Q: What is the target?

A: It is a Rap1a immunity protein domain-containing protein from Sphingomonadaceae. The site is mostly helical and rich in methionine and leucine. Every structure and binding effect here is computed rather than measured.

Q: The target sequence is: MKVRYIVTIAVFCSASAASASMNAQLFYAKAVALEKKGMGAMLSKDLKPVMNEMKASGAAVKAENEAAKKLGSPLYCPPAKSGSMNSKQLLALFGAIPESRRKTINVQTAWKEILVKKFPC

The starting nanobody is: QVQLVESGGGLVQPGGSLRLSCVDSRSNVNILFSNWYRQAPGKERELVAALSSDGSTLYADSVKGRFTISRDNAKNTVYLQMRDLKPEDTAVYYCNLAGDLLDVNAPWGQGTQVTVSS

This is the structural model for those sequences.
């Protein structure tokens, strides 16, 4: 008799927990190191996790602001047509957060604080 | 709107050649890195070749000496010349044109299939 139904039981193990956002100081240190490597960063195993974290945190904060905006109380008010931020500008903004604060918050929280300060309503 | 279009893939015998093209329809975009990636079935997407705006290049060890990346700025097109193709080169090939190293919004094309088989 084939063990056809073992896979069916494993379906109940679908985890609902999203990956936690990376610690902001860990992210910052890795991103600074990647920037210093230039093209060589493309061979670094840190590139993909750092890029994925920034993309995920950016999307999450944007979604939170869009929801708040629909309720009439946006968290931050960016220009109608804001261009993309280059890596030097991004790292300068994370670097402006005190290191002791970066050690205690995740990237998503850090990014929200950055945008709230940078684009006040 | 389609921003990047890869083309030039196809079925080729081992030892054959193909030239892939990536046409960028965006305007007023400064590109720092032009990259080719590939993804074989069941594998993660991997870097194949990269070209910096200063002309520096980087190749995966598996393709060094066989593949050449280049760019024609007048046509907003990035090329991957593939020679001496092997079955291991079978994959979907994607271009990615980034304005800087951590450009999380750099677009990807839909990819072009390369199949190397007898």
């Amino acid at each position: 008799m084939k063990v056809r139904y073992i896979v069916t039981i494993a379906v109940f193990c679908s985890a609902s927990a999203a990956s936690a956002s990376m610690n902001a100081q860990l992210f910052y240190a890795k991103a600074v190191a990647l920037e210093k490597k230039g093209m060589g960063a493309m061979l670094s195993k840190d590139l993909k996790p750092v890029m994925n974290e920034m993309k995920a945190s950016g999307a999450a904060v944007k979604a939170e602001n869009e929801a708040a905006k629909k309720l009439g109380s946006p968290l931050y008010c960016p220009p109608a047509k804001s261009g993309s931020m280059n890596s030097k500008q991004l790292l300068a903004l994370f670097g402006a957060i005190p290191e002791s604060r970066r050690k205690t918050i995740n990237v998503q929280t850090a990014w929200k604080e950055i945008l709230v300060k940078k684009f006040p309503c | 709107q389609v921003q990047l279009v890869e083309s030039g893939g196809g079925l080729v015998q081992p030892g054959g050649s193909l030239r892939l093209s990536c046409v960028d329809s965006r305007s007023n975009v400064n590109i720092l890195f032009s990259n080719w990636y590939r993804q074989a079935p069941g594998k993660e997407r991997e870097l194949v070749a990269a070209l910096s705006s200063d002309g520096s290049t980087l190749y995966a060890d598996s393709v060094k000496g066989r593949f050449t990346i280049s760019r024609d700025n007048a046509k907003n097109t990035v090329y991957l010349q593939m020679r001496d193709l092997k079955p291991e080169d079978t994959a979907v090939y994607y271009c990615n044109l980034a304005g800087d190293l951590l450009d999380v919004n750099a677009p990807w094309g839909q990819g072009t299939q390369v199949t190397v088989s007898s």

With each chain numbered sequentially, where do they meet?

A: The nanobody's CDR1 and CDR2 loops gather around target M39, M42 and L43. CDR3 reaches target L34, A41, M42, M51, M54, N86 and S87.

Q: All substitutions are in the nanobody, each variant being compared with the baseline, the best design so far. L102 in CDR3 rests against target M51 and S87. Does L102F improve predicted binding?

A: Yes, it improves, and this becomes the baseline. F102 keeps those contacts and adds target A31, L34, L47, M54 and L91. The larger ring probably fills a hydrophobic hollow between the helices.

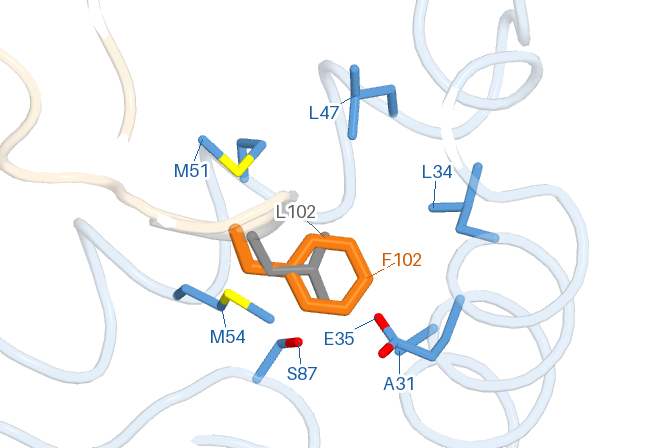
L102F is shown with the old side chain gray, the new one orange, and target residues including A31, L34, M51 and M54 blue. In every panel, a dashed line is a polar contact in that particular model; some don't hold up in repeat predictions, and the text doesn't count them.

Q: L51 in CDR2 grazes target M39. D100 in CDR3 touches target N86 and hydrogen-bonds to target S87, including its backbone. How do L51H and D100P together change binding?

A: They sharply erode predicted binding, and no reliable pose emerges. Proline cannot make aspartate's side-chain hydrogen bonds and may distort the loop, but histidine could also disturb CDR2.

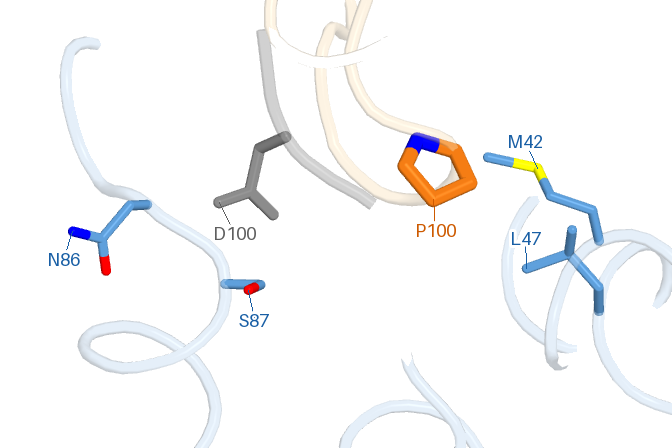
D100P is shown near target M42, L47, N86 and S87, with the variant laid onto the earlier design's pose.

Q: Does D100S alone, replacing that same partner of target S87, outperform the baseline?

A: No, it is predicted to underperform. Serine touches target N86 but loses the bonds to target S87. F102 gains target V50 while losing target M51 and M54, and V104 also leaves target M54. A polar anchor here may help position CDR3.

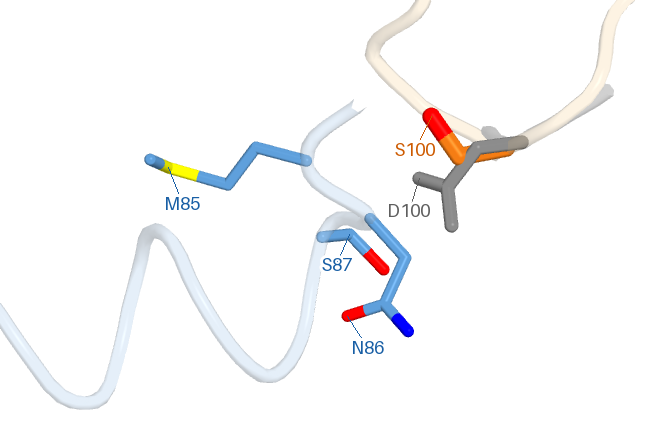
D100S is shown beside target M85, N86 and S87.

Q: F33 in CDR1 lies against target M39 and M42, while A98 in CDR3 has no consistent contact. Does the F33Y, A98K variant hold on more tightly?

A: Seemingly yes, by prediction, and both join the baseline. Y33 keeps the ring contacts and hydrogen-bonds to the target M39 backbone. K98 reaches target M42, presumably with its hydrocarbon stem, and nanobody A50 gains target M39. Either substitution could account for the improvement.

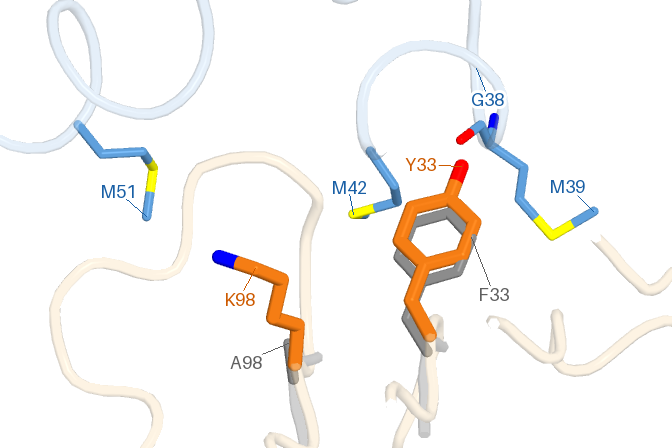
F33Y and A98K are shown with target G38, M39, M42 and M51.

Q: S52 in CDR2 touches target M39, and F102 sits among the target's helices. Is binding expected to improve with S52N and F102M?

A: No, it declines steeply. N52 still touches target M39, but M102 retains only target A31 and S87. Losing the ring's broad packing is the likely cause, though the pair is not separated.

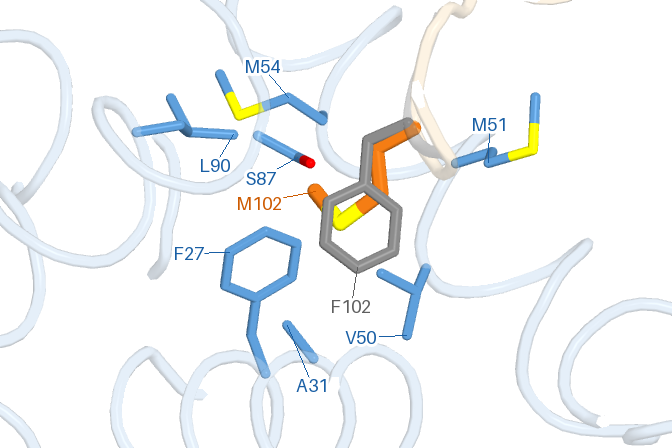
F102M is shown among target F27, A31, V50, M51, M54, S87 and L90.

Q: L58 in CDR2 meets target M39 and L43. What does L58V do?

A: It leaves predicted binding about as it is, so the baseline keeps leucine. Valine reaches the same residues, suggesting that a smaller hydrophobic group suffices. Nanobody A50 shifts from target M39 to M42, and Y33 loses its hydrogen bond without evident cost.

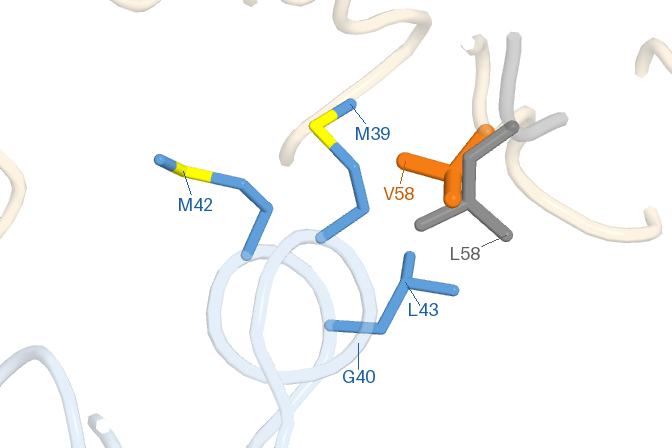
L58V is shown with target M39, G40, M42 and L43.

Q: In CDR2, A50 touches target M39, and L58 touches target M39 and L43. Does A50V with L58W outperform the baseline?

A: No, it underperforms in the predictions. The valine adds target M42, but tryptophan loses target M39, and the nanobody's framework L47 loses target L43. Although Y33 gains a hydrogen bond to the target G38 backbone, the added bulk may unsettle this patch.

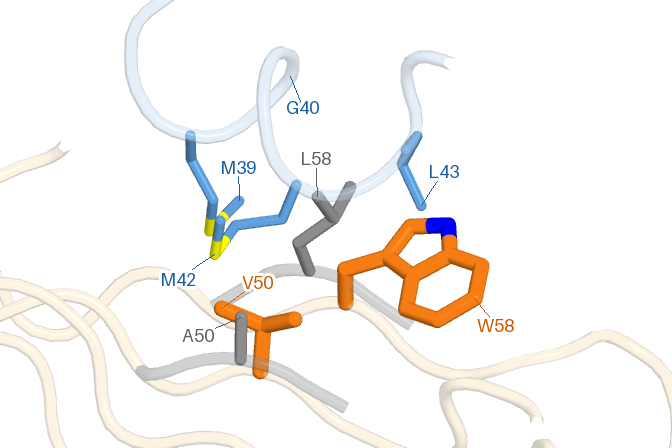
L58W and A50V are shown with target M39, G40, M42 and L43.

Q: Does A50P, at that same contact with target M39, tighten the hold?

A: Seemingly not; the modelled grip loosens greatly. Proline touches target M39 and M42, while nanobody L47 loses target L43. Those contacts hardly explain so large a drop; proline may strain the strand supporting CDR2.

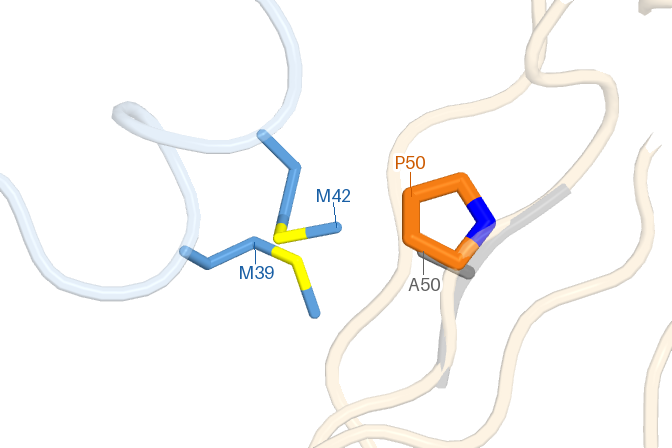
A50P is shown near target M39 and M42, with the old binder laid onto the new pose.

Q: Y33 contacts target M42 and bonds to the target M39 backbone, while S56 in CDR2 only brushes target M39. Do Y33F and S56Y improve binding?

A: No, predicted binding declines. F33 keeps the packing without the hydrogen bond, Y56 stays peripheral, and A50 loses target M39. The missing hydroxyl may matter, but L58V loses that bond harmlessly, and S56Y could contribute.

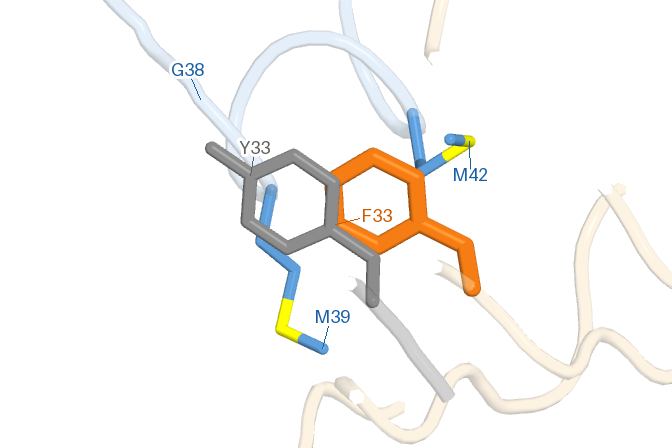
Y33F is shown beside target G38, M39 and M42.

Q: N35 in CDR1 now makes only glancing contact with target M42. How does N35W change binding?

A: It severely erodes computed binding. W35 reaches target M39 and M42, and nanobody Y37 gains target M42. However, Y33 trades target M42 for G38 and loses its hydrogen bond, while F102 loses target L47. Tryptophan seems to win its contacts by displacing its neighbours.

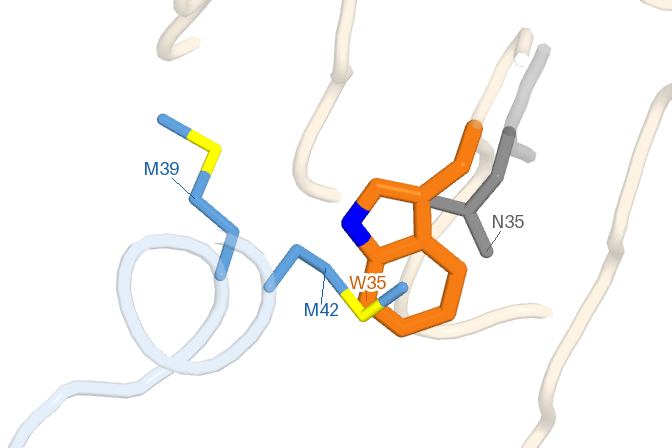
N35W is shown with target M39 and M42.

Q: V104 in CDR3 lies against target M51, M54 and K55. Does the V104F variant outperform the baseline?

A: No, it is expected to underperform. Phenylalanine reaches the same residues, while F102 loses target M54. The extra bulk finds no new partner and may compete with the ring at 102.

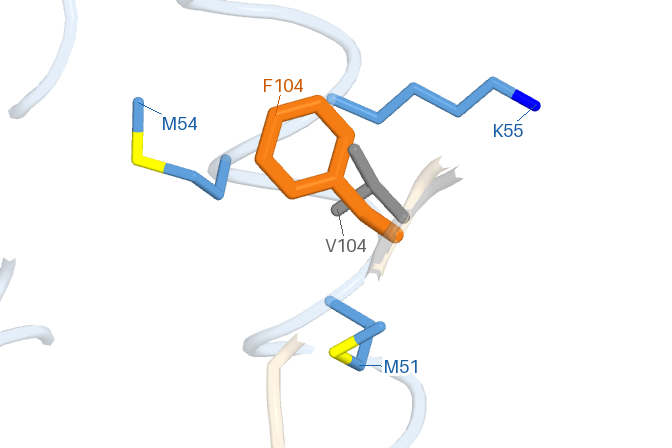
V104F is shown beside target M51, M54 and K55.

Q: L101 in CDR3 contacts target L34 and A41. Does L101I hold more tightly when paired with V104A, which trims the side chain facing target M51, M54 and K55?

A: Seemingly not; its predicted grip loosens. I101 exchanges target L34 for M42, and N35 gains target M42, but A104 merely skims target M51 and K55. Alanine may be too short, though isoleucine's different branching could also count.

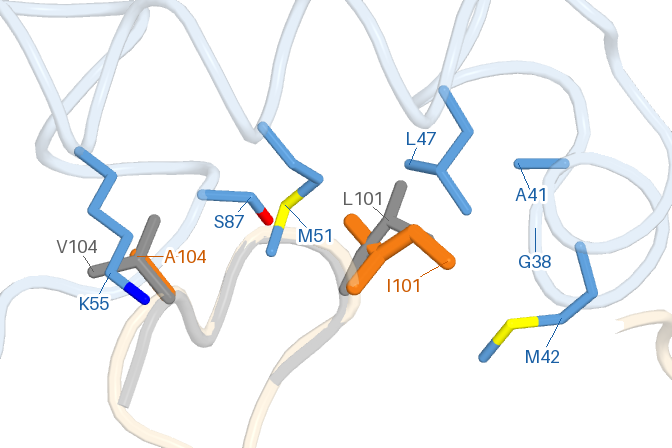
L101I and V104A are shown with target residues including A41, M42, M51 and K55.

Q: Y33 has its ring against target M39 and M42, along with its hydrogen bond. Does Y33W improve binding?

A: No, computed binding falls sharply. Tryptophan keeps both contacts and adds target G38, but the bond disappears. A50 also loses target M39, and F102 loses target L47. The larger ring probably shifts how the nanobody sits.

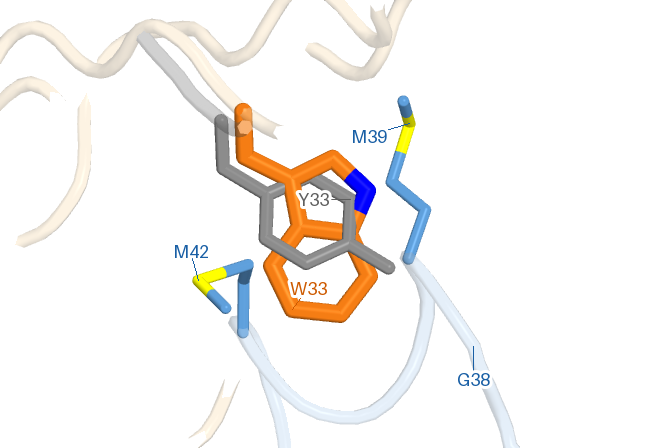
Y33W is shown with target G38, M39 and M42.

Q: L101 meets target L34 and A41, while D103, also in CDR3, scarcely reaches target M51. What do L101A and D103L do together?

A: They greatly erode predicted binding, leaving no dependable pose from which to read contacts. Alanine removes hydrophobic surface, and replacing aspartate may alter the loop's shape. Either could be responsible.

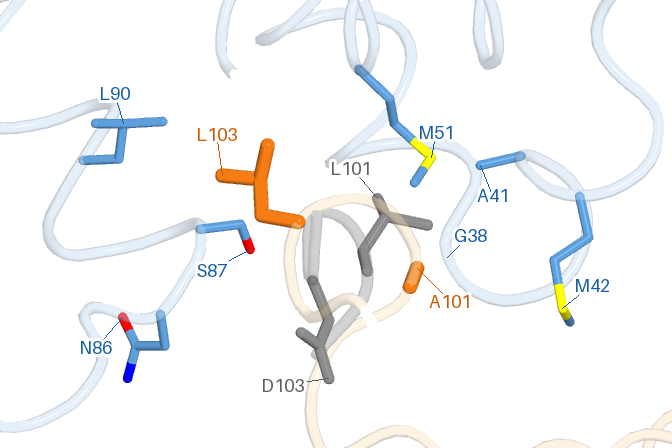
L101A and D103L are shown with target residues including A41, M42, M51 and S87.

Q: Does D103P alone, at that faint contact with target M51, outperform the baseline?

A: No, it is predicted to fall far short. P103 has no lasting target contact, F102 loses target M54 and L91, and V104 loses target M54. Position 103 may shape the loop that presents its neighbours, a role that proline's restricted backbone could disrupt.

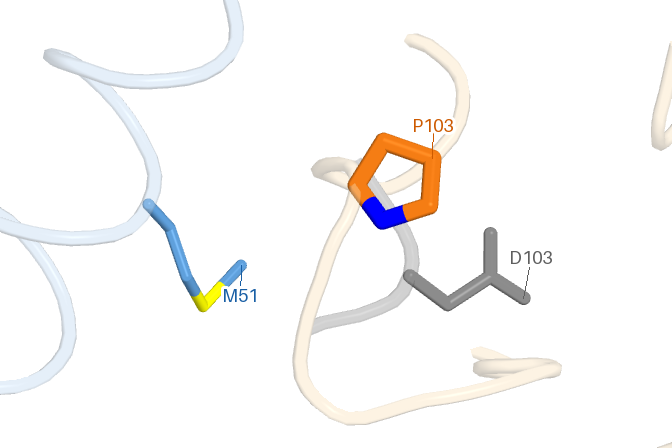
D103P is shown near target M51.

Q: S56 grazes target M39, and D100 touches target N86 and bonds to target S87. Does the S56G, D100R variant hold on more tightly?

A: Seemingly yes; the modelled grip tightens, and both enter the baseline. G56 remains marginal, while R100 exchanges aspartate's contacts for a hydrogen bond to the target M85 backbone. A50 loses target M39, and L101 loses target L34 and A41, so contacts alone do not explain the gain. Arginine's reach may supply another anchor, or glycine may ease the CDR2 turn.

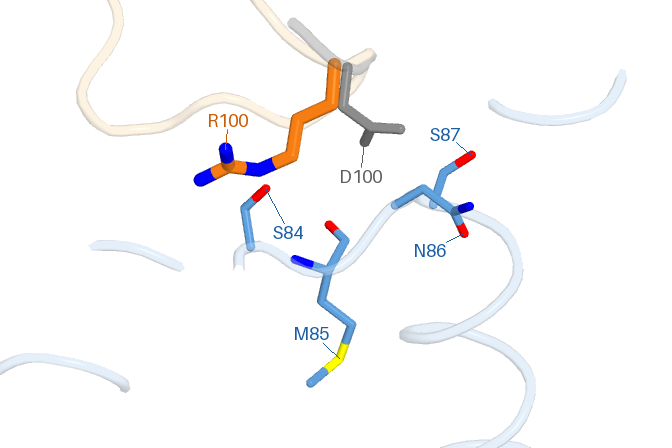
D100R is shown with target S84, M85, N86 and S87.

Q: L58 still rests against target M39 and L43. Does L58N improve on this baseline?

A: No, predicted binding drops a long way. Asparagine touches the same residues, so the likely difference is chemical: a polar amide is costly to shield from water against these hydrophobic side chains, where valine is tolerated.

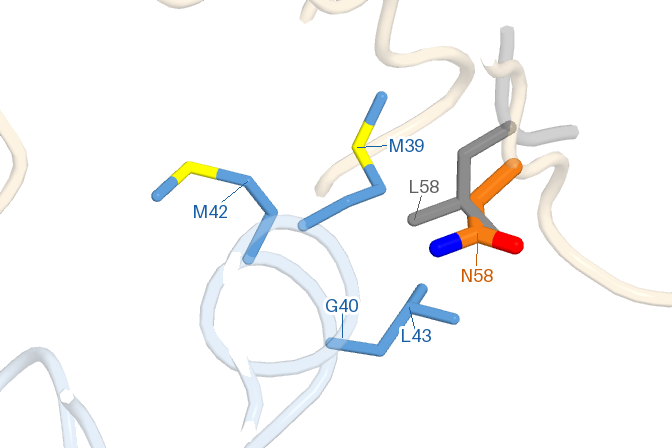
L58N is shown beside target M39, G40, M42 and L43.

Q: S52 touches target M39, and F102 contacts target A31, L34, L47, V50, M51, M54 and S87. How do S52G and F102N change binding?

A: They heavily erode predicted binding, and the pose becomes uncertain. A small polar amide is probably a poor replacement for the ring in that hollow, although glycine may also loosen CDR2.

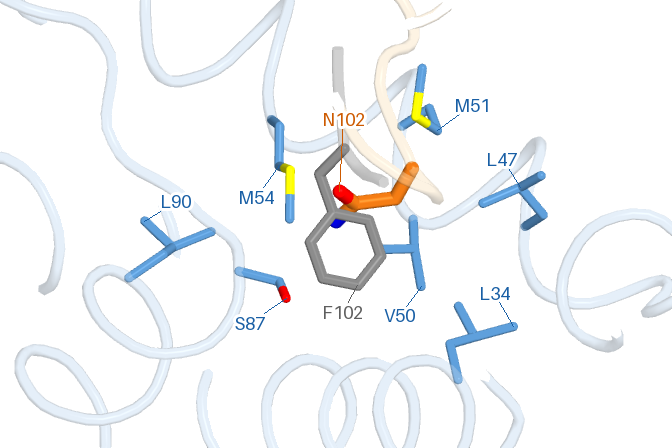
F102N is shown among target residues including L34, L47, M51 and M54, with the variant laid onto the earlier design's pose.

Q: Which design comes out best overall?

A: The one carrying F33Y, S56G, A98K, D100R and L102F. It is predicted to bind far better than the start, with a confidently modelled interface.

Its sequence is: QVQLVESGGGLVQPGGSLRLSCVDSRSNVNILYSNWYRQAPGKERELVAALSSDGGTLYADSVKGRFTISRDNAKNTVYLQMRDLKPEDTAVYYCNLKGRLFDVNAPWGQGTQVTVSS

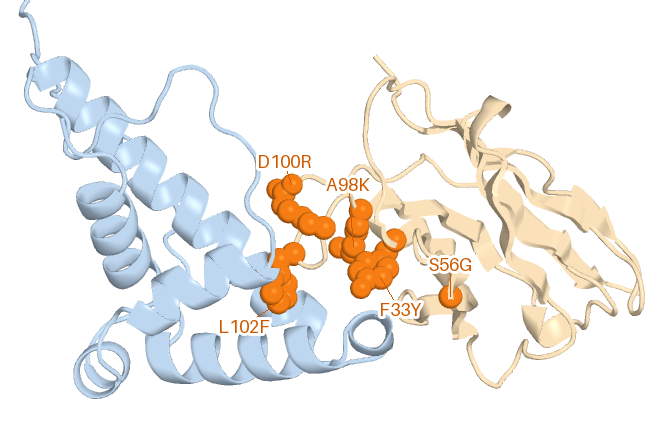
The whole final complex is shown with the target pale blue, the binder pale orange and side chains that differ from the start as orange spheres.

Q: What does this target want from a binder?

A: The predictions favor well-fitted hydrophobic packing in two places. In the hollow lined by target A31, L34, L47, V50, M51 and M54, they favor phenylalanine at nanobody position 102, the only gain traced to a single substitution. Beside it, a mid-sized valine suits 104.

Around target M39, M42 and L43, they favor tyrosine at nanobody position 33 and leucine or valine at 58, with support from nanobody L47, S52 and K98. Near target M85 to S87, position 100 seems to need a side chain that can hydrogen-bond to the backbone. Y33 with K98, and G56 with R100, are supported as pairs.

They disfavor proline at 50 or 103, oversized rings at 33, 35 or 104, a polar amide at 58, and variants that give up the ring at 102. Extra bulk is expected to help where there is room for it, and to cost binding where it displaces neighbouring contacts.